# Fitting an antibody Fv to a clostridial transposon-transfer assisting protein

The surface covered by this antibody was a patch of helices and adjoining loops on a transposon-transfer assisting protein from Clostridia, where hydrophobic side chains lay among acidic ones.

Target sequence: MGFTMEETGFMAVFDISGRSRLLSGIRESLPDLREPEMKELANSVLHRLEAMTDQELAALDLAPGYDF

Starting Fv: VH: EVQLVESGAEVKKPGASVKVSCKASGYTFTDYVMHWVRQAPGQRLEWMGWIIPGMGKAKYSQKFQDRVTITRDTSASTAYMELSSLRSEDTAIYYCARLRPSDSYFFFAKLLTPIAYWGQGTLVTVSS VL: QSALTQPASVSGSPGQSITISCTGTSSIVGSLNYVSWFQQHPGKAPKLMLYDVSKRPSGVSSRFSGSKSGNTASLTISGLQAEDEADYYCSSIGRGYTWVFGGGTKLTVL

Computed backbone of the complex, before any changes:
Amino acid sequence: MGFTMEETGFMAVFDISGRSRLLSGIRESLPDLREPEMKELANSVLHRLEAMTDQELAALDLAPGYDF
Amino acid sequence: EVQLVESGAEVKKPGASVKVSCKASGYTFTDYVMHWVRQAPGQRLEWMGWIIPGMGKAKYSQKFQDRVTITRDTSASTAYMELSSLRSEDTAIYYCARLRPSDSYFFFAKLLTPIAYWGQGTLVTVSS
Amino acid sequence: QSALTQPASVSGSPGQSITISCTGTSSIVGSLNYVSWFQQHPGKAPKLMLYDVSKRPSGVSSRFSGSKSGNTASLTISGLQAEDEADYYCSSIGRGYTWVFGGGTKLTVL
Repeated sequence: MGFTMEETGFMAVFDISGRSRLLSGIRESLPDLREPEMKELANSVLHRLEAMTDQELAALDLAPGYDF
Repeated sequence: EVQLVESGAEVKKPGASVKVSCKASGYTFTDYVMHWVRQAPGQRLEWMGWIIPGMGKAKYSQKFQDRVTITRDTSASTAYMELSSLRSEDTAIYYCARLRPSDSYFFFAKLLTPIAYWGQGTLVTVSS
Repeated sequence: QSALTQPASVSGSPGQSITISCTGTSSIVGSLNYVSWFQQHPGKAPKLMLYDVSKRPSGVSSRFSGSKSGNTASLTISGLQAEDEADYYCSSIGRGYTWVFGGGTKLTVL
């Protein structure tokens, strides 16, 4: 099972064109996140991304739930 | 009650930069995404980007991403848009704008509501 | 170059109904589920008239209605009045929460 709808919605705020860019964007935002639920969401996403390869992430369709 | 008050008109030369401010009042500044939209005289509305003030995260239109920087000062309830390397075609009215409230508690739903509140607009004139 | 295409102009007489179209591409997610319509009079900021295809904000006349079919959203103004003469823009939300405006339609009331 991949990411939840809430996780993919959060990630789409950042540059999702590559794993390294996505990780960097989320890490840079962490100090500014004030809500506990948002910090937990961000950390959950970071944990999952850190456990993946670039190829594994590229194989996921992160866009269809919010291809706006 | 919601008010967005922008900084005054600017006259700039080509190659310069401009920074427009947008002071928000009548709501909790960090709860709502702030957009920037411009309109050259007689031309269409163009979306430039937005900022999530509570995160400090900005997203930009592909057209402007190399020249625009959107920031905020949460203690001043103020958003900023800076456009660099100005050209004559950047002569336009620059609006800040806020979205409607969302009915959903999901984070991403806050980014899907329409623009509903607009600043008065800031005329930036770029001439030699 | 907008992903949302509008006619450049439309016209109608007082009391008539007119429709302004807004056509998107299939690549815009929910391309027309998040469609909004703005009215803009000269020298004024845009005003939100419709959102989520057909919902009206408080204070907007029921003469303004919206719909969609396929990749085309429509704004219909019934009972045209002189003050309806303005520019009208559709907008929607594309991939990665990027916003897009249509090119705008000038409505002339003759």

Every structure and verdict here reflects how a prediction model saw the interface, and none came from an experiment. Numbering is sequential along each chain. Antibody residues are marked VH or VL, and unmarked residues belong to the target. The parent sequence is the best design at each step.

## Design 1: VH F106→Y, VL I28→D, VL T98→I

VH F106, in CDR-H3, rested against target E6, while neither VL residue had a steady contact. The modelled interface improved, and this became the parent sequence. VH Y106 kept E6 and also reached M5 and F68. Elsewhere, VL R95 met A63, and VH R72 lost its salt bridge to D32. Tyrosine's hydroxyl may suit this partly polar site, although its effect was not isolated.

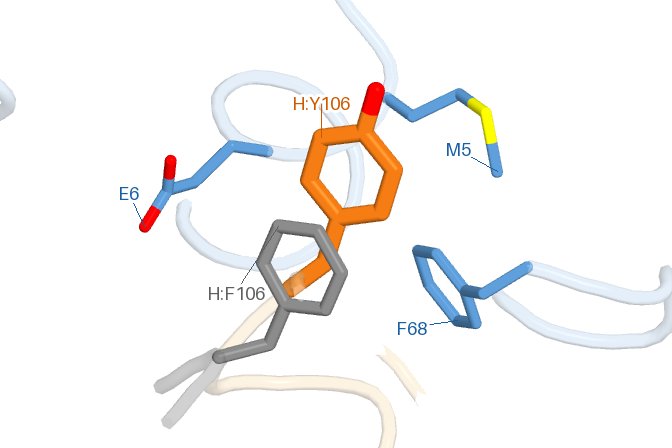
VH F106→Y near M5, E6 and F68, with the old side chain gray, the new one orange and target residues blue. Dashes in these pictures mark polar contacts in a single prediction; the discussion ignores those that don't recur across predictions.

## Design 2: VH M55→I, VH A109→R, VL N33→K

VH M55, in CDR-H2, lay against F10, F14 and L33. VH A109 touched F68, and VL N33 had no stable partner. The calculation disfavored these replacements. VH I55 met L33 and M38, VH R109 found no lasting contact, and VL K33 only grazed D67. Reduced packing against the target's phenylalanines may have been the cost.

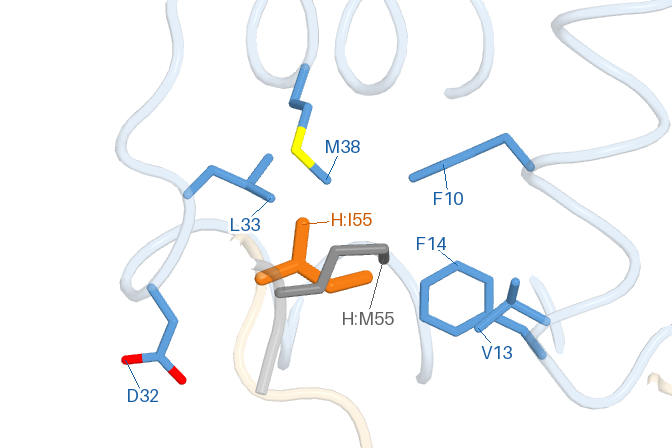
VH M55→I with target F10, V13, F14, D32, L33 and M38.

## Design 3: VH F107→Q, VL G30→F

VH F107 leaned on M38, whereas VL G30 made no steady contact. This design was inferior by the score. VH Q107 kept M38 and added a backbone hydrogen bond to E6, but VL F30 found no partner, and contacts with F68 and A63 were lost elsewhere. A polar amide probably suited the methionine less well than a ring.

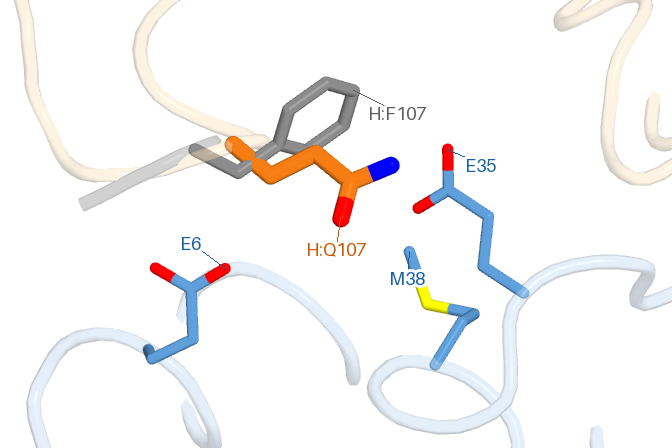
VH F107→Q with target E6, E35 and M38.

## Design 4: VH M55→I, VH A109→R, VH K110→Q

The replacements of VH M55 (on F10, F14 and L33) and VH A109 (on F68) returned, joined by one at the unengaged VH K110. The predicted effect was positive, and all three were kept. VH I55 now lay against S29 and D32, VH R109 formed a salt bridge with E6, and VH Y106 traded M5 and F68 for E37 and M38. The charge pairing plausibly helped. VH Q110 had no steady contact, however, so why the shared replacements settled differently than in design 2 remained unclear.

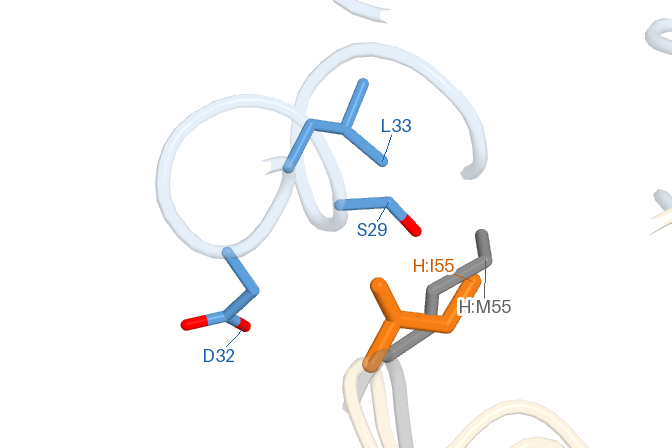
VH M55→I with target S29, D32 and L33.

## Design 5: VH D31→I, VH F108→V

VH D31, in CDR-H1, formed a salt bridge with R34, and VH F108 nestled among E6, G9, F10, M38 and L41. The pair was strongly disfavored by the calculation, which could not place the antibody reliably. Isoleucine cannot pair with arginine, and valine fills less space than phenylalanine, so either loss could have been responsible.

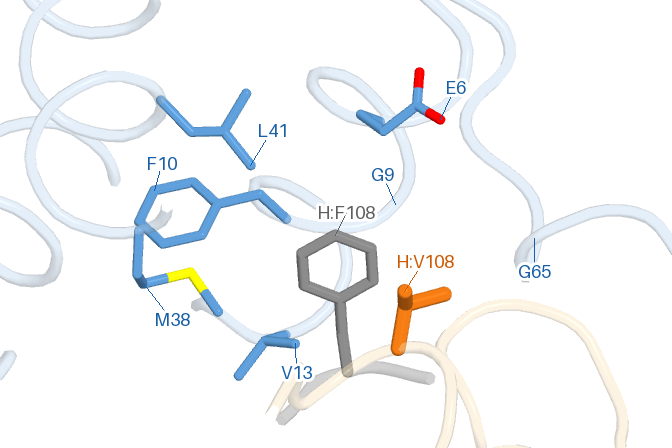
VH F108→V with target residues including G9, F10, M38 and L41.

## Design 6: VH I55→V, VH Y106→F, VL L32→P

VH I55 touched S29 and D32, VH Y106 covered E6, E37, M38 and L41, and VL L32 brushed G65. The modelled interface deteriorated. VH V55 lost S29, VH F106 lost L41, and VL P32 held no contact. Trimming these side chains probably loosened the fit, consistent with the possible advantage of tyrosine in design 1.

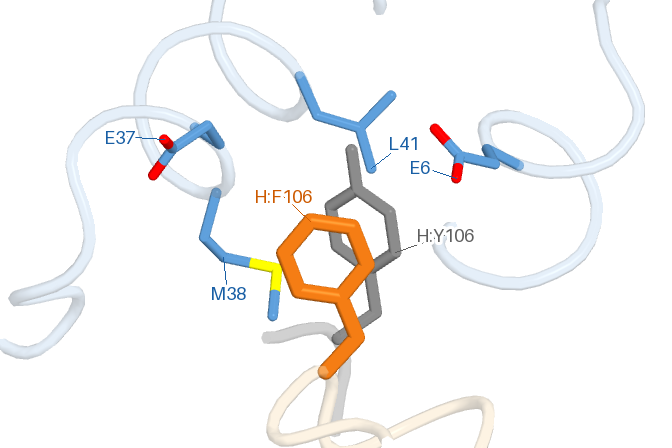
VH Y106→F with target E6, E37, M38 and L41.

## Design 7: VH R100→L, VL N33→K

Neither VH R100 in CDR-H3 nor VL N33 in CDR-L1 engaged the target steadily. The variant was predicted to bind more tightly and became the parent sequence. VH L100 remained unengaged, while VL K33 lightly touched D67 and F68. Lysine may suit that acidic neighborhood, but it also appeared in the disfavored design 2, and such faint contacts explained little.

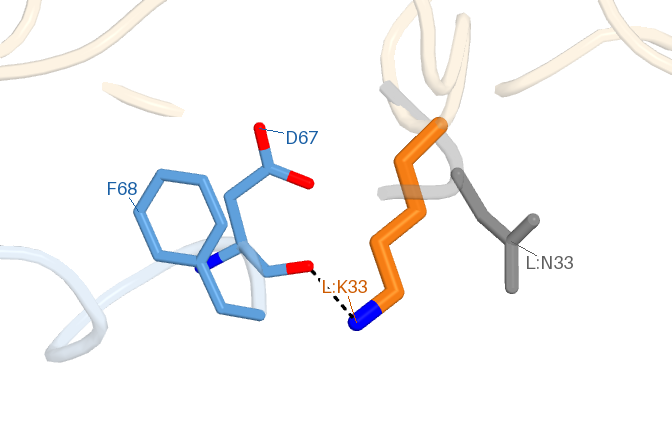
VL N33→K with target D67 and F68.

## Design 8: VH Y106→D, VH F107→H, VL D28→S

VH Y106 lay across E6, E37, M38 and L41, and VH F107 across F10, L33 and M38. VL D28 had no regular partner. The predicted effect was strongly negative, and the antibody docked differently. VH D106 sat near the like charge of E35, VH H107 merely skimmed R34, and VL S28 hydrogen-bonded to the D67 backbone. Repulsion and lost hydrophobic packing were the likely causes.

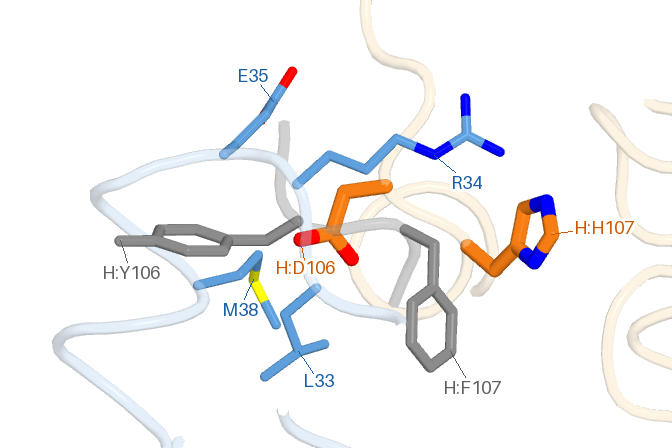
VH Y106→D and VH F107→H with target L33, R34, E35 and M38.

## Design 9: VL G94→Y, VL Y97→M

In CDR-L3, VL G94 lacked a steady contact, while VL Y97 hydrogen-bonded to the G9 backbone and rested on G9, A12, V13 and Y66. By the score, the result was far inferior. No dependable binding arrangement emerged. Methionine could not reproduce tyrosine's hydrogen bond, and a bulky ring in place of glycine may also have distorted the loop.

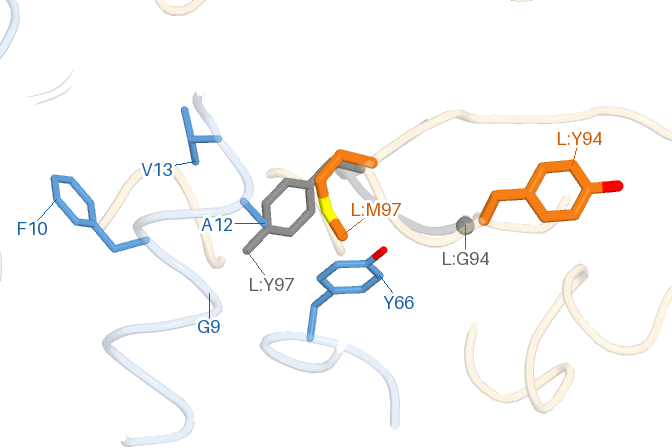
VL Y97→M and VL G94→Y with target G9, F10, A12, V13 and Y66.

## Design 10: VH P53→I, VH L99→G, VH R109→Y

VH R109 held the salt bridge to E6, and the other two residues had no persistent contacts. The calculation favored this combination, which was carried forward. VH Y109 hydrogen-bonded to E6, suggesting that a neutral donor could serve this glutamate. VH I53 and VH G99 stayed unengaged, though they may have altered loop shape.

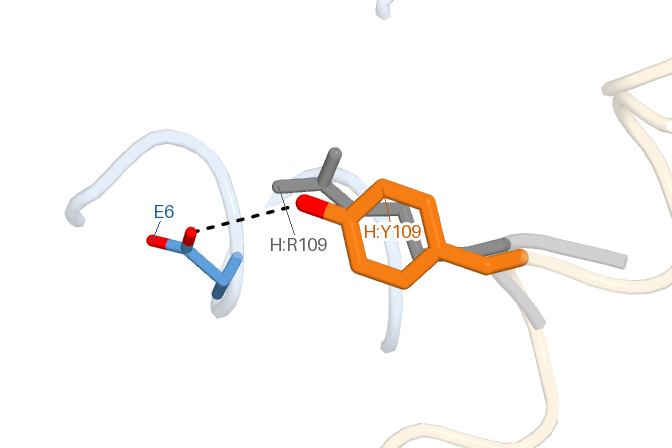
VH R109→Y with target E6.

## Design 11: VH I55→T, VH Y105→F, VL Y97→W

VH I55 touched D32, and VH Y105 lay on E35 and E37. VL Y97 bonded to the G9 backbone and contacted A12, V13 and F68. The modelled interface deteriorated sharply, leaving no trustworthy placement. Tryptophan may have been too large for the tyrosine's site, but the VH replacements could also have contributed.

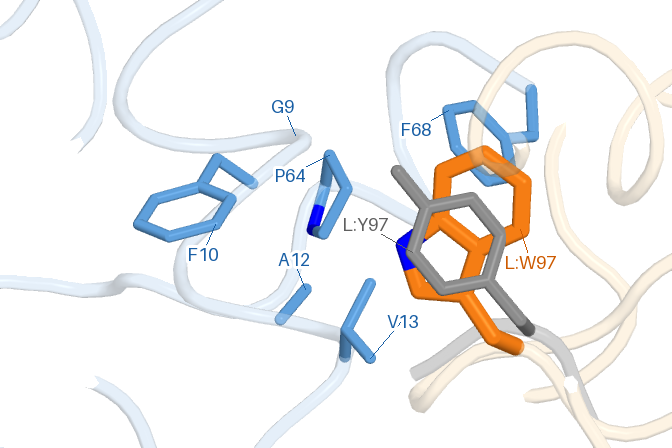
VL Y97→W with target residues including G9, A12, V13 and F68.

## Design 12: VH Y105→F, VH L111→A

VH Y105 rested on E35 and E37, and VH L111 just reached V13. This design was predicted to bind much more weakly. VH F105 kept both glutamates, but VH A111 lost its contact, VH Y106 left E37, and the bond from VH Y109 to E6 disappeared. A new salt bridge between VL K33 and D67 did not compensate. The hydroxyl or the leucine may have supported the shape of CDR-H3.

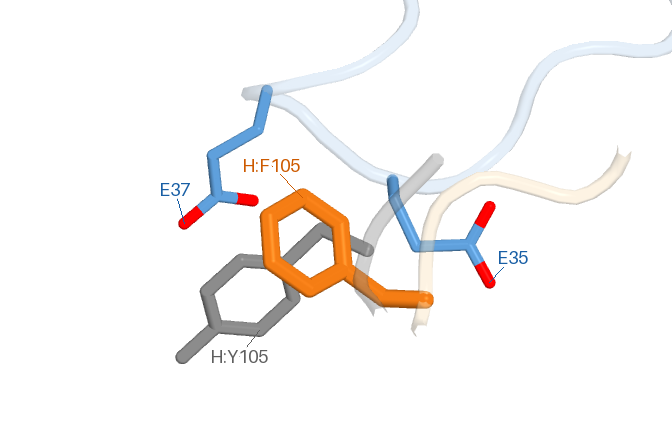
VH Y105→F with target E35 and E37.

## Design 13: VH L111→E, VL G94→E

VH L111 and VL G94 made only glancing contacts, with V13 and F68 respectively. The calculation heavily disfavored the two glutamates. VH E111 grazed G9 and V13, and VL E94 had no steady partner. VL Y97 lost its hydrogen bond to G9, although VH K57 gained a salt bridge with E28. Negative charge was probably costly beside a nonpolar patch on an acidic target.

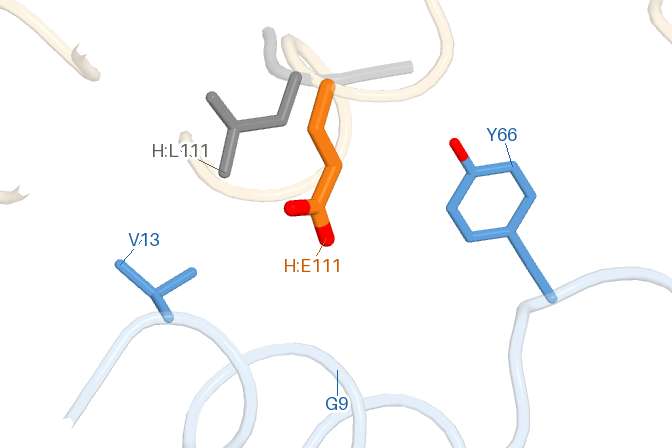
VH L111→E with target G9, V13 and Y66.

## Design 14: VH F108→L, VL S31→I, VL Y97→I

VH F108 sat among E6, G9, F10, M38 and L41. VL S31 shared a backbone hydrogen bond with F68, and VL Y97 bonded to G9. The predicted effect was severely negative, and no credible complex formed in the model. Removing two well-packed rings together plausibly undermined the interface.

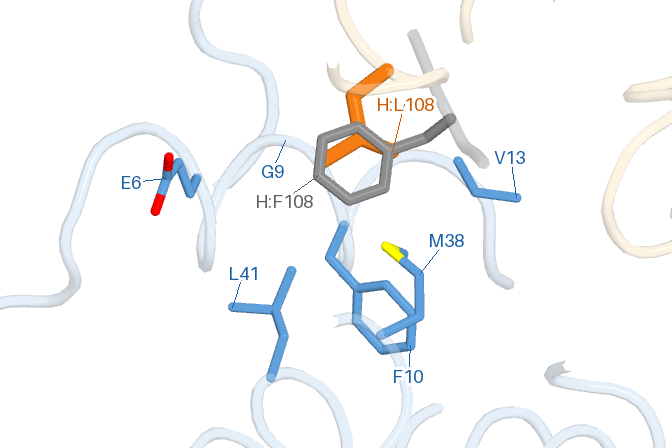
VH F108→L with target E6, G9, F10, V13, M38 and L41.

## Design 15: VH W50→Y, VH F108→L, VL G96→S

VH W50 brushed V13, VH F108 occupied its site by F10 and M38, and VL G96 skimmed A12 and A63. The variant was far inferior by the score, and its position on the target was uncertain. Leucine, like valine, may be a poor substitute for the flat ring, though neither was tested alone.

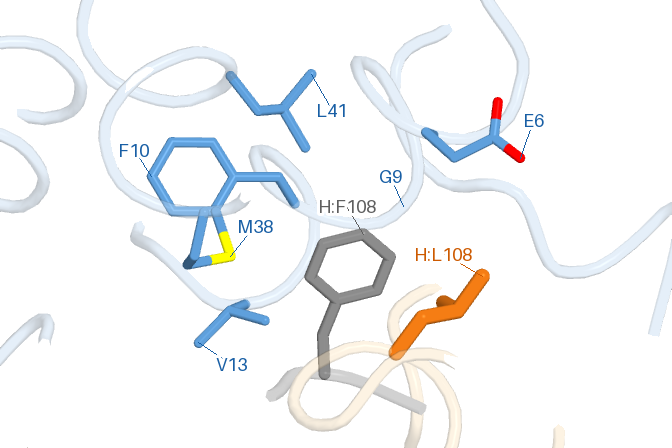
VH F108→L amid target residues including G9, F10, M38 and L41.

## Design 16: VH Y106→D, VL G30→V, VL S31→N

VH Y106 covered E6, E37, M38 and L41, while VL G30 grazed F68 and VL S31 bonded to its backbone. These replacements were strongly disfavored by the calculation, which gave no reliable docking. As in design 8, aspartate probably sacrificed packing and brought negative charge near glutamates. The CDR-L1 replacements may have added to the damage.

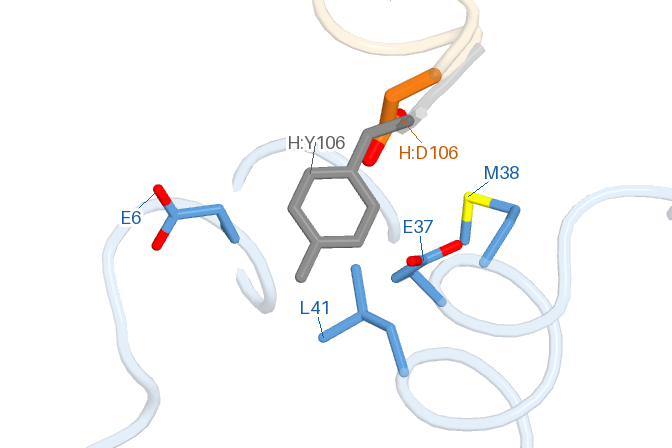
VH Y106→D with target E6, E37, M38 and L41.

## What the predictions favored

Design 10 was the best overall, far superior to the start by the score and with a confidently modelled interface. It combined the replacements of designs 1, 4, 7 and 10, with tyrosine superseding arginine at VH 109.

Final Fv: VH: EVQLVESGAEVKKPGASVKVSCKASGYTFTDYVMHWVRQAPGQRLEWMGWIIIGIGKAKYSQKFQDRVTITRDTSASTAYMELSSLRSEDTAIYYCARGLPSDSYYFFYQLLTPIAYWGQGTLVTVSS VL: QSALTQPASVSGSPGQSITISCTGTSSDVGSLKYVSWFQQHPGKAPKLMLYDVSKRPSGVSSRFSGSKSGNTASLTISGLQAEDEADYYCSSIGRGYIWVFGGGTKLTVL

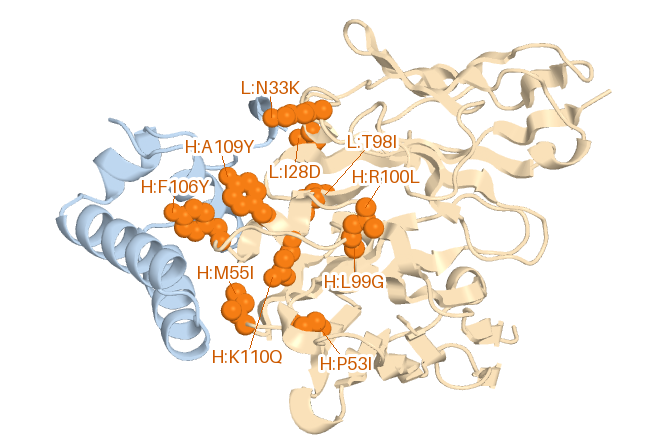
The final complex, with the target pale blue, the antibody pale orange and side chains that differ from the start as orange spheres.

Because replacements always came in groups, preferences at single positions remained inferences. The predictions favored an aromatic run in CDR-H3. VH F107 and VH F108 covered the hydrophobic surface around F10 and M38, while tyrosines suited the acidic border: VH Y105 on E35 and E37, VH Y106 spanning E6, E37, M38 and L41, and VH Y109 donating a hydrogen bond to E6.

In VL, they favored tyrosine at position 97, bonded to the G9 backbone and lying over A12 and V13. VL S31, VL Y34, VL I93 and VH L112 gathered around F68, and VL R95 paired with D61.

The calculation disfavored designs that shrank the CDR-H3 rings, stripped their hydroxyls or replaced VL Y97, even with another aromatic. Designs that shortened VH L111 or placed acids at VH 106, VH 111 or VL 94 were also predicted to bind much more weakly.